Tuning a nanobody against an MPN domain-containing protein

A tryptophan set in a loop, just after a proline, is the landmark of this site on an MPN domain-containing protein from a Deltaproteobacteria bacterium. The site also includes a helix with both acidic and nonpolar side chains.

Target sequence: MVIGIYLSTLELMRDLKISSYVLDMMLRHAEREYPNEACGIVIGPKTKRVALGVFPVKNIQDELHARDPQRYPRQAKTAYQMDPKEVKVVEKEAESKAFEPKLFYHSHPDHAVYFSDEDKAMACPWGEPSYPEVGHVVISVEQGKARAASEFYWNSMTKTFEERKLR

Starting nanobody sequence: QVQLQESGGGLVQAGGSLRLSCTYSGQISGILAMGWFRQAPGKERETVATIFFRPGMPQYADAVKGRFTISRDNAKDTVYLEMNSLKPEDTAVYYCASLRRLDDDTFKKNWGQGTQVTVSS

The predicted pose of the binder on its target:
């Protein structure tokens, strides 16, 4: 009883709704990009805590690597950078609907789900989260199939990222 | 190490526009995010806008949403701040900043020297 009450209380503190349809769209995108890292943005209404519109975004890491391998030594199999032109399109779509970002997602081909110190630093580049309400979804794709996914979200009370399993 | 060179500051009338530039060089593969900050006399330095090298949309302070736009030109290794509909309260020294990875668990912020923006009423 006590343990169950405690776990239920913690679970209720994260209330962003992510439907199985939205999750599946992210998973299928991650599988299509295998063996490369996939990335994208999910948007939803400013007035509700629900993730609705999934926008896959081009990973330009290989283009950067090809242009200047000394400056951009990592390739799309192990890194990602979102195409700024496509991010701008998502911004305009969100503005037109009075929507906002709800999730940023990316995949780990042939590696486990984890939220690295680099991921945390990028979410909080100046010591505080830039998007405190946005969840970060990491998807593990093993041999072309999505095997696991978790959302990492900011807890302002503990000032840490917490994990919620999605698959 | 990342080197940051800022330009584009100056004096402008209220309602006017200005574009700041920040060119980055050096160990740029380790950059995770870049941003613009500002500091008015007697006030603490505050975040104005952030652009991420990996996830997500640019982020803006509430006071500048709809008026300022941060962008990145990968070919020129430059981050811009387009400032429109400027107000006297936008007067400040504007700083470019970068966050980069030094090693597995260590990250470092680098700062530019700052460029003065003065908005006259």
């Amino acid at each position: 009883m006590v343990i169950g009450i405690y776990l239920s209380t913690l679970e209720l503190m994260r209330d962003l709704k992510i439907s199985s349809y939205v999750l599946d769209m992210m998973l299928r995108h991650a599988e299509r990009e295998y063996p490369n890292e996939a990335c994208g943005i999910v948007i939803g209404p400013k007035t509700k805590r629900v993730a609705l519109g999934v926008f896959p975004v081009k990973n330009i890491q290989d283009e950067l690597h090809a242009r200047d391998p000394q400056r951009y030594p990592r390739q799309a199999k192990t890194a990602y950078q979102m195409d700024p032109k496509e991010v701008k399109v998502v911004e305009k779509e969100a503005e037109s609907k009075a929507f906002e970002p709800k999730l940023f997602y990316h995949s780990h081909p042939d590696h486990a789900v984890y939220f690295s110190d680099e991921d945390k630093a990028m979410a909080c580049p100046w010591g505080e989260p830039s998007y405190p309400e946005v969840g970060h979804v990491v998807i593990s794709v093993e041999q072309g199939k999505a095997r696991a996914a978790s959302e990492f979200y900011w807890n302002s009370m503990t000032k840490t990222f917490e994990e919620r399993k999605l698959r | 190490q990342v080197q940051l060179q800022e330009s584009g500051g100056g004096l402008v009338q209220a309602g006017g526009s200005l574009r700041l530039s920040c060119t980055y060089s050096g160990q740029i593969s380790g950059i995770l995010a870049m941003g613009w900050f500002r500091q008015a006399p007697g006030k603490e330095r505050e975040t104005v806008a952030t652009i991420f090298f990996r996830p997500g949309m640019p982020q803006y302070a509430d006071a500048v949403k709809g008026r300022f736009t941060i962008s990145r030109d990968n070919a020129k290794d430059t981050v811009y701040l387009e400032m429109n509909s400027l107000k006297p309260e936008d007067t400040a020294v504007y700083y470019c900043a970068s966050l980069r990875r030094l090693d597995d668990d260590t990250f470092k912020k680098n700062w530019g020297q700052g460029t003065q923006v003065t908005v006259s009423s």

All structures and effects on binding described here are computed predictions, not laboratory measurements. Numbering is sequential along each chain and follows no antibody scheme. Each trial is compared with the parent, the best design so far. Replaced residues are always the binder's, and the partners they touch are the target's.

Trial 1. In CDR2, P55 rests against target Y80, F104 and M122, while K109 in CDR3 lies on W126, the landmark tryptophan. What do P55I and K109R do?

Result: The design ranks far higher and becomes the parent. I55 contacts M82 and F104, and R109 stays on W126 while adding a hydrogen bond to the P125 backbone. Either the new nonpolar fit or that bond could explain the gain.

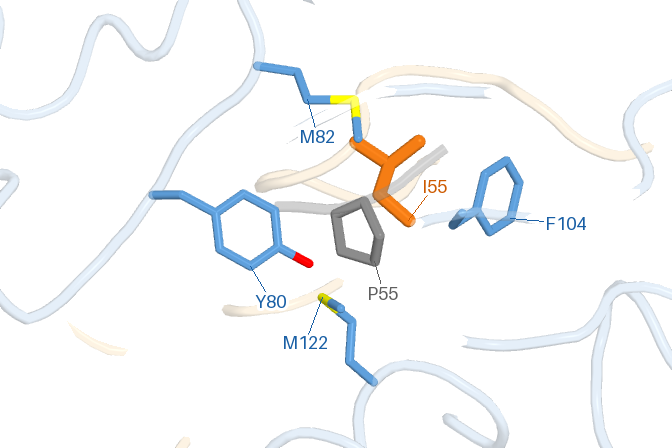
P55I near target Y80, M82, F104 and M122, with the old side chain gray, the new one orange and the target blue. Dashes in these pictures mark polar contacts in a single prediction; the text goes by what most predictions agree on, which may be fewer bonds.

Trial 2. D105 sits by the like-charged target D117, F107 covers D117, E118 and A121, and R109 holds P125 and W126. How do D105S, F107K and R109S fare?

Result: The set is predicted to be very harmful and is dropped. S105 has no lasting contact, K107 touches A121 and bonds to the C124 backbone, and S109 bonds to W126. These bonds apparently cannot make up for the lost aromatic packing and P125 bond.

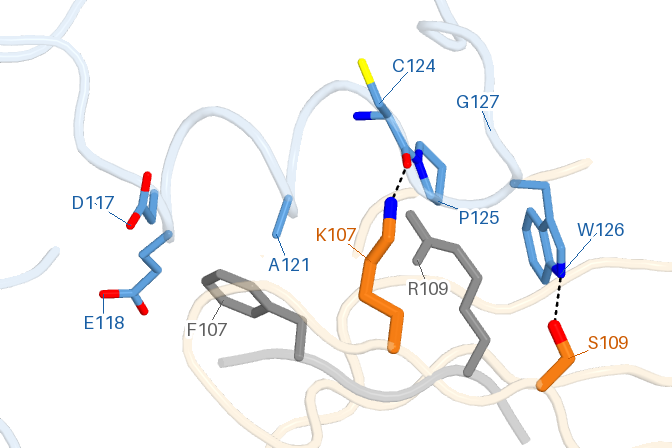
F107K and R109S near target D117, E118, A121, C124, P125 and W126.

Trial 3. F53 grazes target Q81, L99 touches A121, P125 and W126, and D105 adjoins D117. What follows from F53L, L99A and D105S?

Result: The ranking is about level, and the parent stays. A99 keeps P125 and W126 but loses A121, while L53 and S105 only brush the target. Leucine's full reach seems dispensable, unless removing the charge at 105 masks a cost.

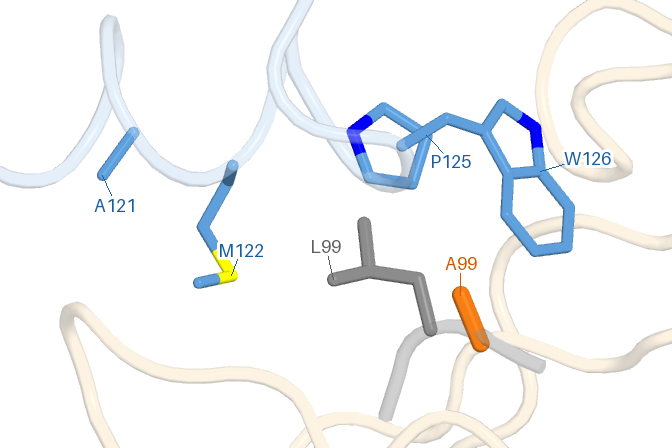
L99A beside target A121, M122, P125 and W126.

Trial 4. G30 has no stable partner, and G56 scarcely reaches target V87. What is the effect of G30N with G56S?

Result: The pair is computed to be neutral and is not kept. N30 finds no partner, whereas S56 hydrogen-bonds to the M82 backbone and touches P84 and V87. The contacts do not explain why this brings no gain.

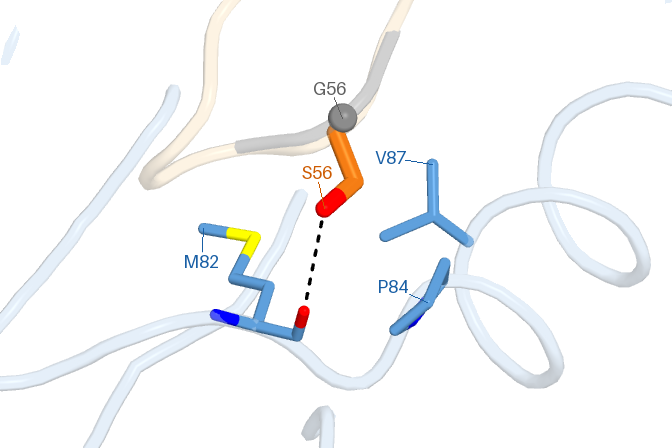
G56S beside target M82, P84 and V87.

Trial 5. R54 and R101 both form salt bridges with target E118 but lie near the positive R74. R54 also touches Y80 and M122, and D103 has no regular contact. What about R54G, R101M and D103S?

Result: They are predicted to be harmless, with no gain, so the parent remains. G54 keeps a backbone-to-backbone hydrogen bond with M82, M101 rests on E118, and S103 stays free. Relief from R74 repulsion may offset the lost salt bridges.

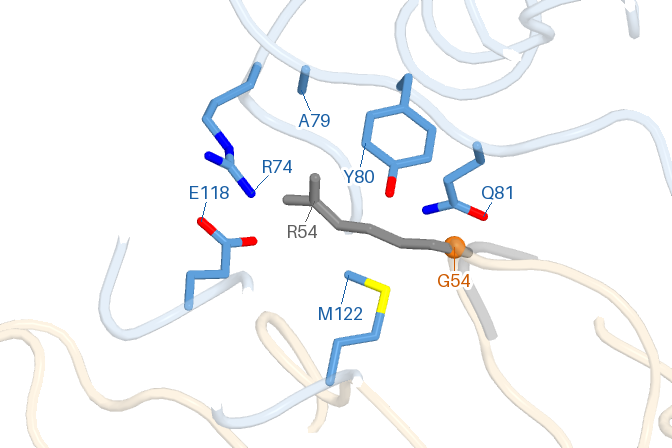
R54G near target R74, Y80, E118 and M122.

Trial 6. R109 lies against target W126 and hydrogen-bonds to the P125 backbone. What does R109M do alone?

Result: The design ranks far lower and is discarded. Methionine still touches W126 but has no side-chain donor for P125, and binder T50 loses its bond to W126. Because the T50 bond also vanishes in the neutral third trial, the P125 bond is the likelier cause.

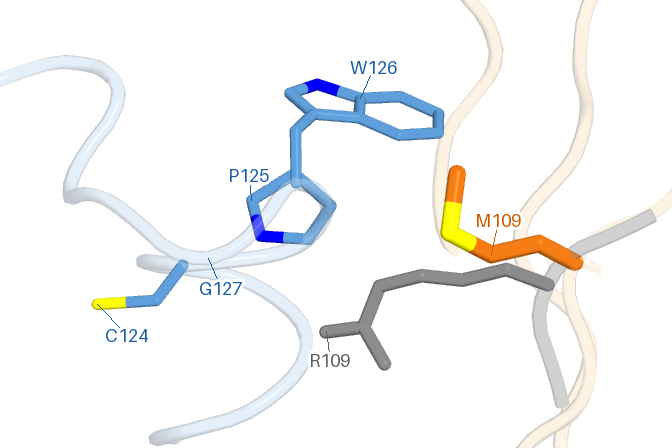
R109M at the target loop of C124, P125, W126 and G127.

Trial 7. L32 contacts target E118, A97 contacts W126, and S98 skims that same ring. How do L32W, A97E and S98D compare?

Result: This combination is computed to be strongly unfavorable and is set aside. W32 touches M122, E97 hydrogen-bonds to W126, and D98 has no steady partner. Binder T50 and P58 lose their bonds to target W126 and Y131. Added bulk, or two acids near a largely nonpolar ring, may disturb the fit.

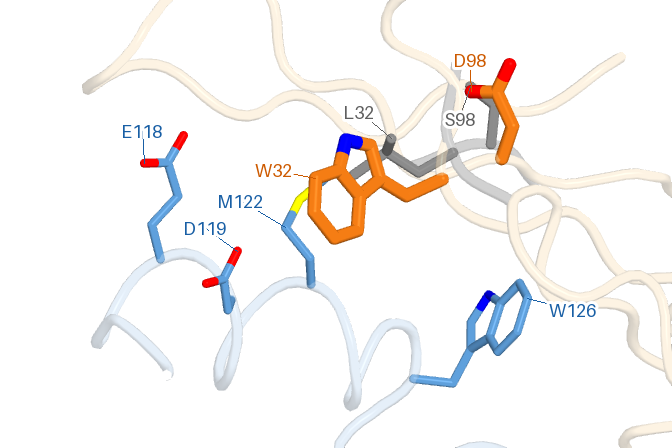
L32W and S98D with target E118, D119, M122 and W126.

Trial 8. F52 touches target M122, P125, S130 and Y131, R54 pairs with E118 near R74, and P58 has a backbone bond to Y131. What comes of F52I, R54G and P58S?

Result: The design ranks higher and is the new parent. I52 retains M122 and Y131, while G54 and S58 preserve the backbone bonds to M82 and Y131. In the binder's framework, R72 gains a hydrogen bond to target Y72, and N74 bonds to target R71 and Y72. A slimmer CDR2 may let the binder settle differently, though no single replacement can be credited.

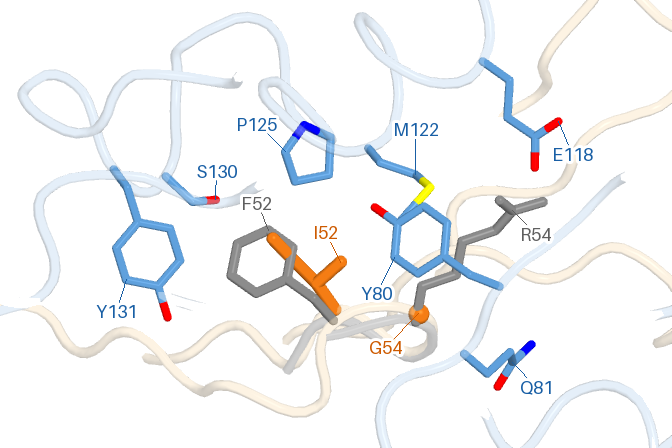
R54G and F52I among target Y80, E118, M122, P125, S130 and Y131.

Trial 9. G56 still makes only glancing contact with target V87. What does G56S do by itself in this parent?

Result: It is predicted to be helpful and is carried forward. Serine again bonds to the M82 backbone and fits against P84 and V87, which probably supplies the gain. Its earlier neutral showing could reflect the accompanying G30N or the different CDR2 around it.

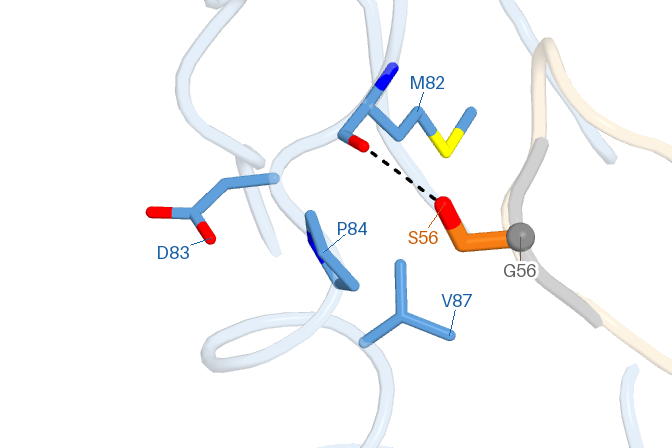
G56S with target M82, D83, P84 and V87.

Trial 10. D105 touches target D117, placing two negative charges together. Does D105G change the ranking?

Result: Hardly at all, so the parent is retained. Glycine makes no lasting contact, suggesting that the repulsion is weak or is balanced by the packing lost with it.

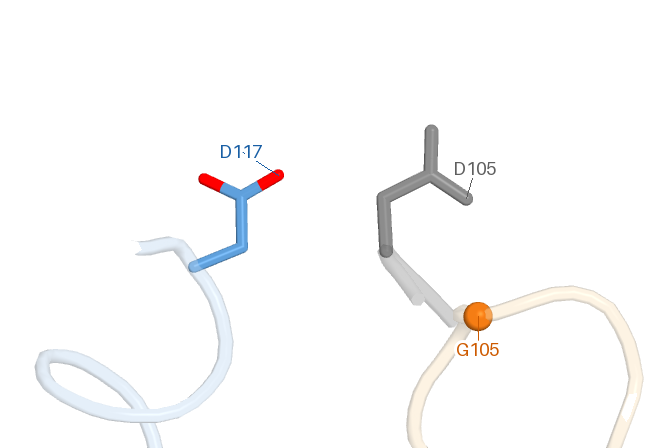
D105G opposite target D117.

Trial 11. L32 lies on target E118 and M122, S58 has a backbone bond to Y131, and R109 engages P125 and W126. Where do L32P, S58E and R109K leave the design?

Result: It ranks far lower and is dropped. P32 touches A121 and M122, and E58 forms a salt bridge with K88 but approaches the acidic E91. K109 keeps W126 without the P125 bond, a likely cost to which the other replacements may add.

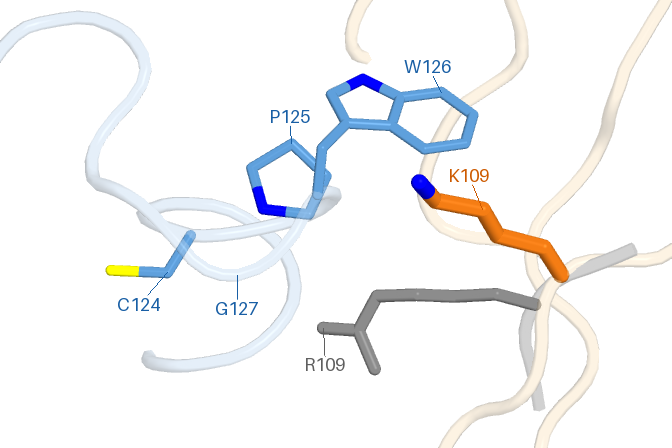
R109K beside target C124, P125, W126 and G127.

Trial 12. I55 contacts target M82 and F104, while S56 and R109 bond to the backbones of M82 and P125, respectively. What happens with I55M, S56F and R109L?

Result: The set is computed to be unfavorable and is not kept. M55 adds contact with M122, but F56 touches only P84 and L109 only W126. Losing both side-chain hydrogen bonds plausibly outweighs the extra packing.

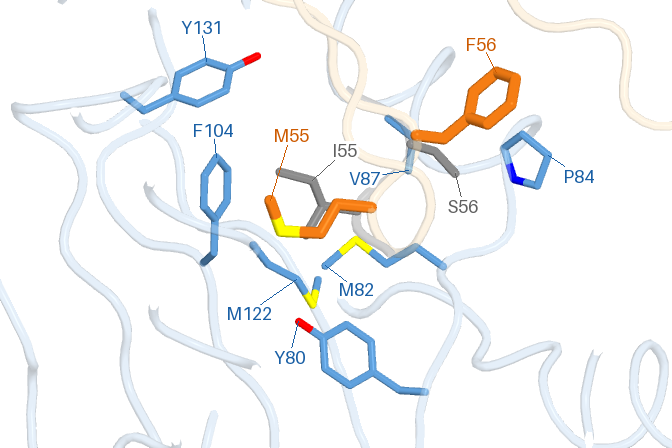
I55M and S56F near target M82, P84, V87, F104 and M122.

Trial 13. D105 remains next to the acidic target D117. How does an aromatic replacement, D105Y, perform?

Result: It is predicted to be harmless but no better, and the parent stands. Tyrosine only grazes D117, so this position appears to contribute little.

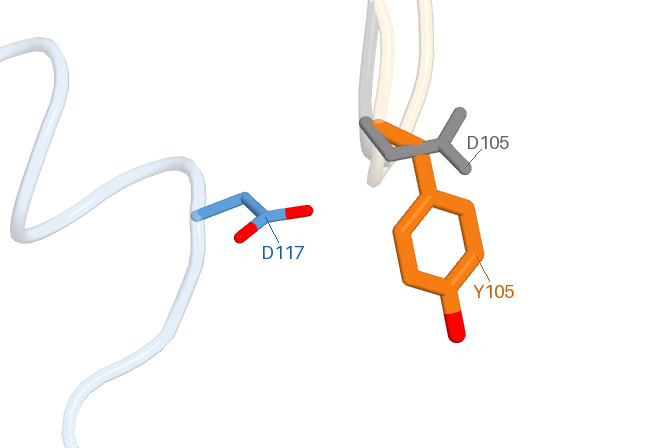
D105Y opposite target D117.

Trial 14. D105 neighbors target D117, and R109 bonds to P125 while resting on W126. What do D105T and R109Y bring?

Result: The design ranks about the same, leaving the parent in place. T105 scarcely meets D117. Y109 lies against P125 and W126 and keeps the hydrogen bond to the P125 backbone, which suggests that this bond matters more than a positive charge.

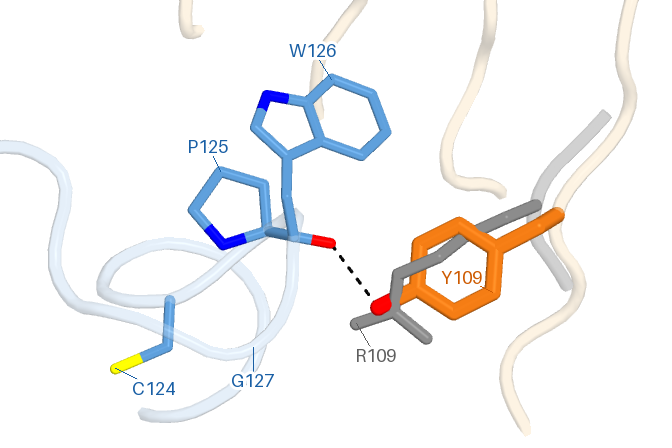
R109Y alongside target C124, P125, W126 and G127.

Trial 15. R101 forms a salt bridge with target E118, D104 brushes D117 and E118, and F107 spans D117, E118 and A121. How do R101T, D104E and F107W turn out?

Result: Together they are predicted to be harmful and are discarded. T101 and E104 make only faint contacts, and W107 keeps D117 and A121 but leaves E118. A weaker hold on E118 may be responsible, especially as this parent already lacks binder R54.

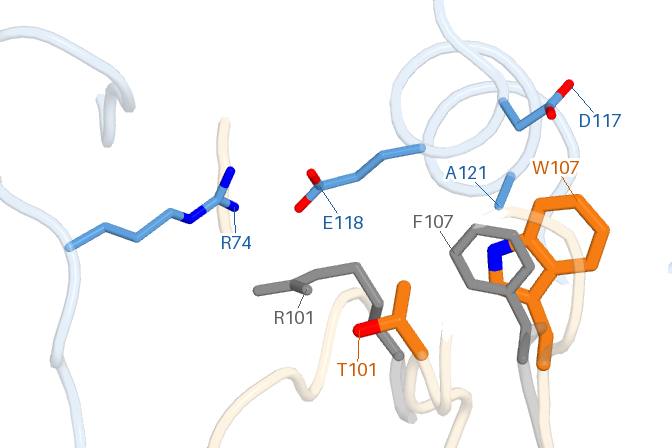
F107W and R101T near target R74, D117, E118 and A121.

Trial 16. S98 just reaches target W126, and L99 sits among A121, P125 and W126. What is the outcome of S98M with L99K?

Result: The pair ranks lower, so the parent continues. M98 has no stable contact, and K99 bonds to the P125 backbone and touches W126 but gives up A121. A charge in this nonpolar spot may cost more than the bond returns.

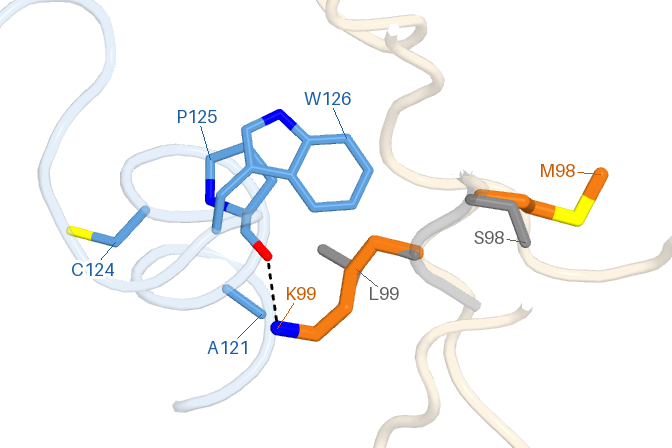
L99K and S98M by target A121, C124, P125 and W126.

Trial 17. L32 touches target E118 and M122, and L99 touches A121, P125 and W126. What do L32I and L99M do?

Result: They are computed to be strongly unfavorable and are dropped. I32 trades both partners for A121, which M99 no longer touches. Both remain nonpolar, so shape is the probable cause, though these modest contact changes do not fully explain so large a fall.

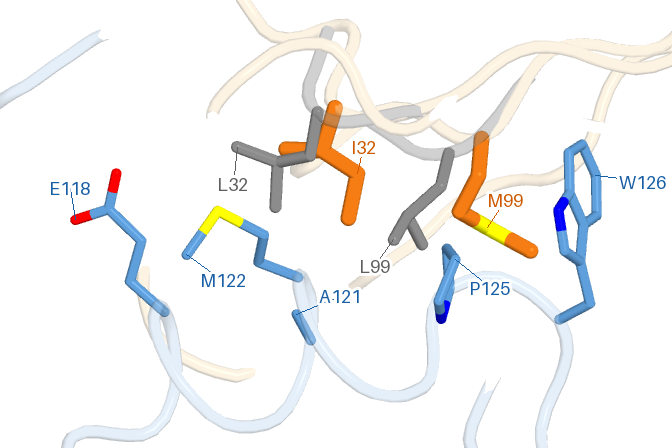
L99M and L32I with target E118, A121, M122, P125 and W126.

Trial 18. S29 in CDR1 touches target R71 and hydrogen-bonds to its backbone. How does S29R fare?

Result: The ranking is essentially unchanged, and the replacement is not adopted. R29 loses the bond but lies against R71 and P73, perhaps an even exchange.

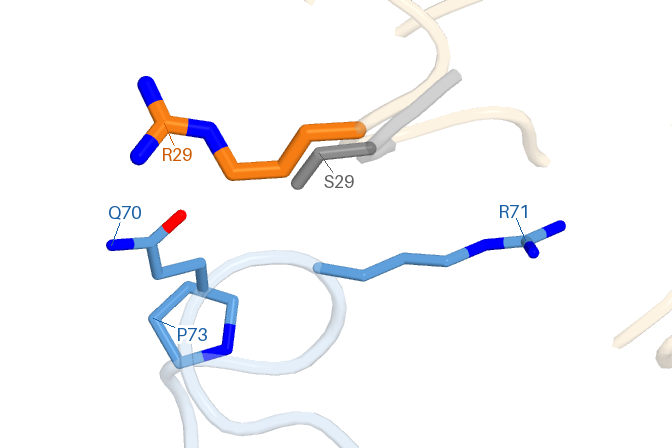
S29R near target Q70, R71 and P73.

The best design overall comes from trial 9. It carries F52I, R54G, P55I, G56S, P58S and K109R, ranks far higher than the start, and has a confidently predicted interface.

Final sequence: QVQLQESGGGLVQAGGSLRLSCTYSGQISGILAMGWFRQAPGKERETVATIIFGISMSQYADAVKGRFTISRDNAKDTVYLEMNSLKPEDTAVYYCASLRRLDDDTFKRNWGQGTQVTVSS

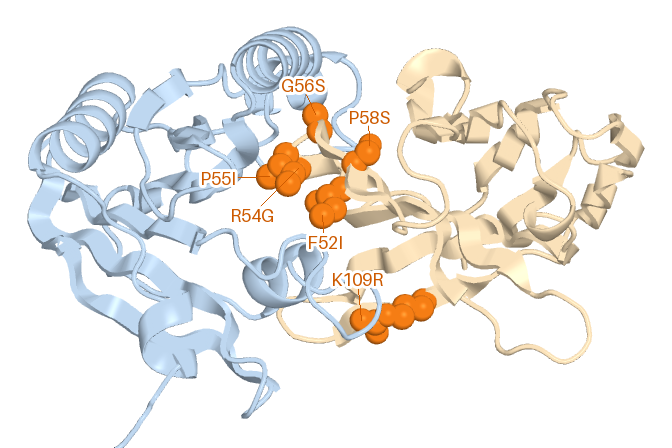
The whole final complex, with the target pale blue, the binder pale orange and side chains that differ from the start as orange spheres.

The predictions favor a binder that surrounds target W126 with F37, T50, A97 and L99, and whose residue 109 both touches that ring and donates a hydrogen bond to the P125 backbone, as arginine or tyrosine does. In CDR2 they favor nonpolar side chains at 52, 55 and 57 against target M82, F104, M122 and Y131, with a small donor, serine, at 56. Along the helix from target D117 to M122, they support keeping binder L32, R101 and F107, while position 105 accepts varied side chains.

The clearest thing to avoid is a residue at 109 that misses the P125 bond. On the weaker evidence of combined replacements, the predictions also disfavor charges at binder positions 97 to 99, a bulky ring at 56, and reshaping L32 or F107.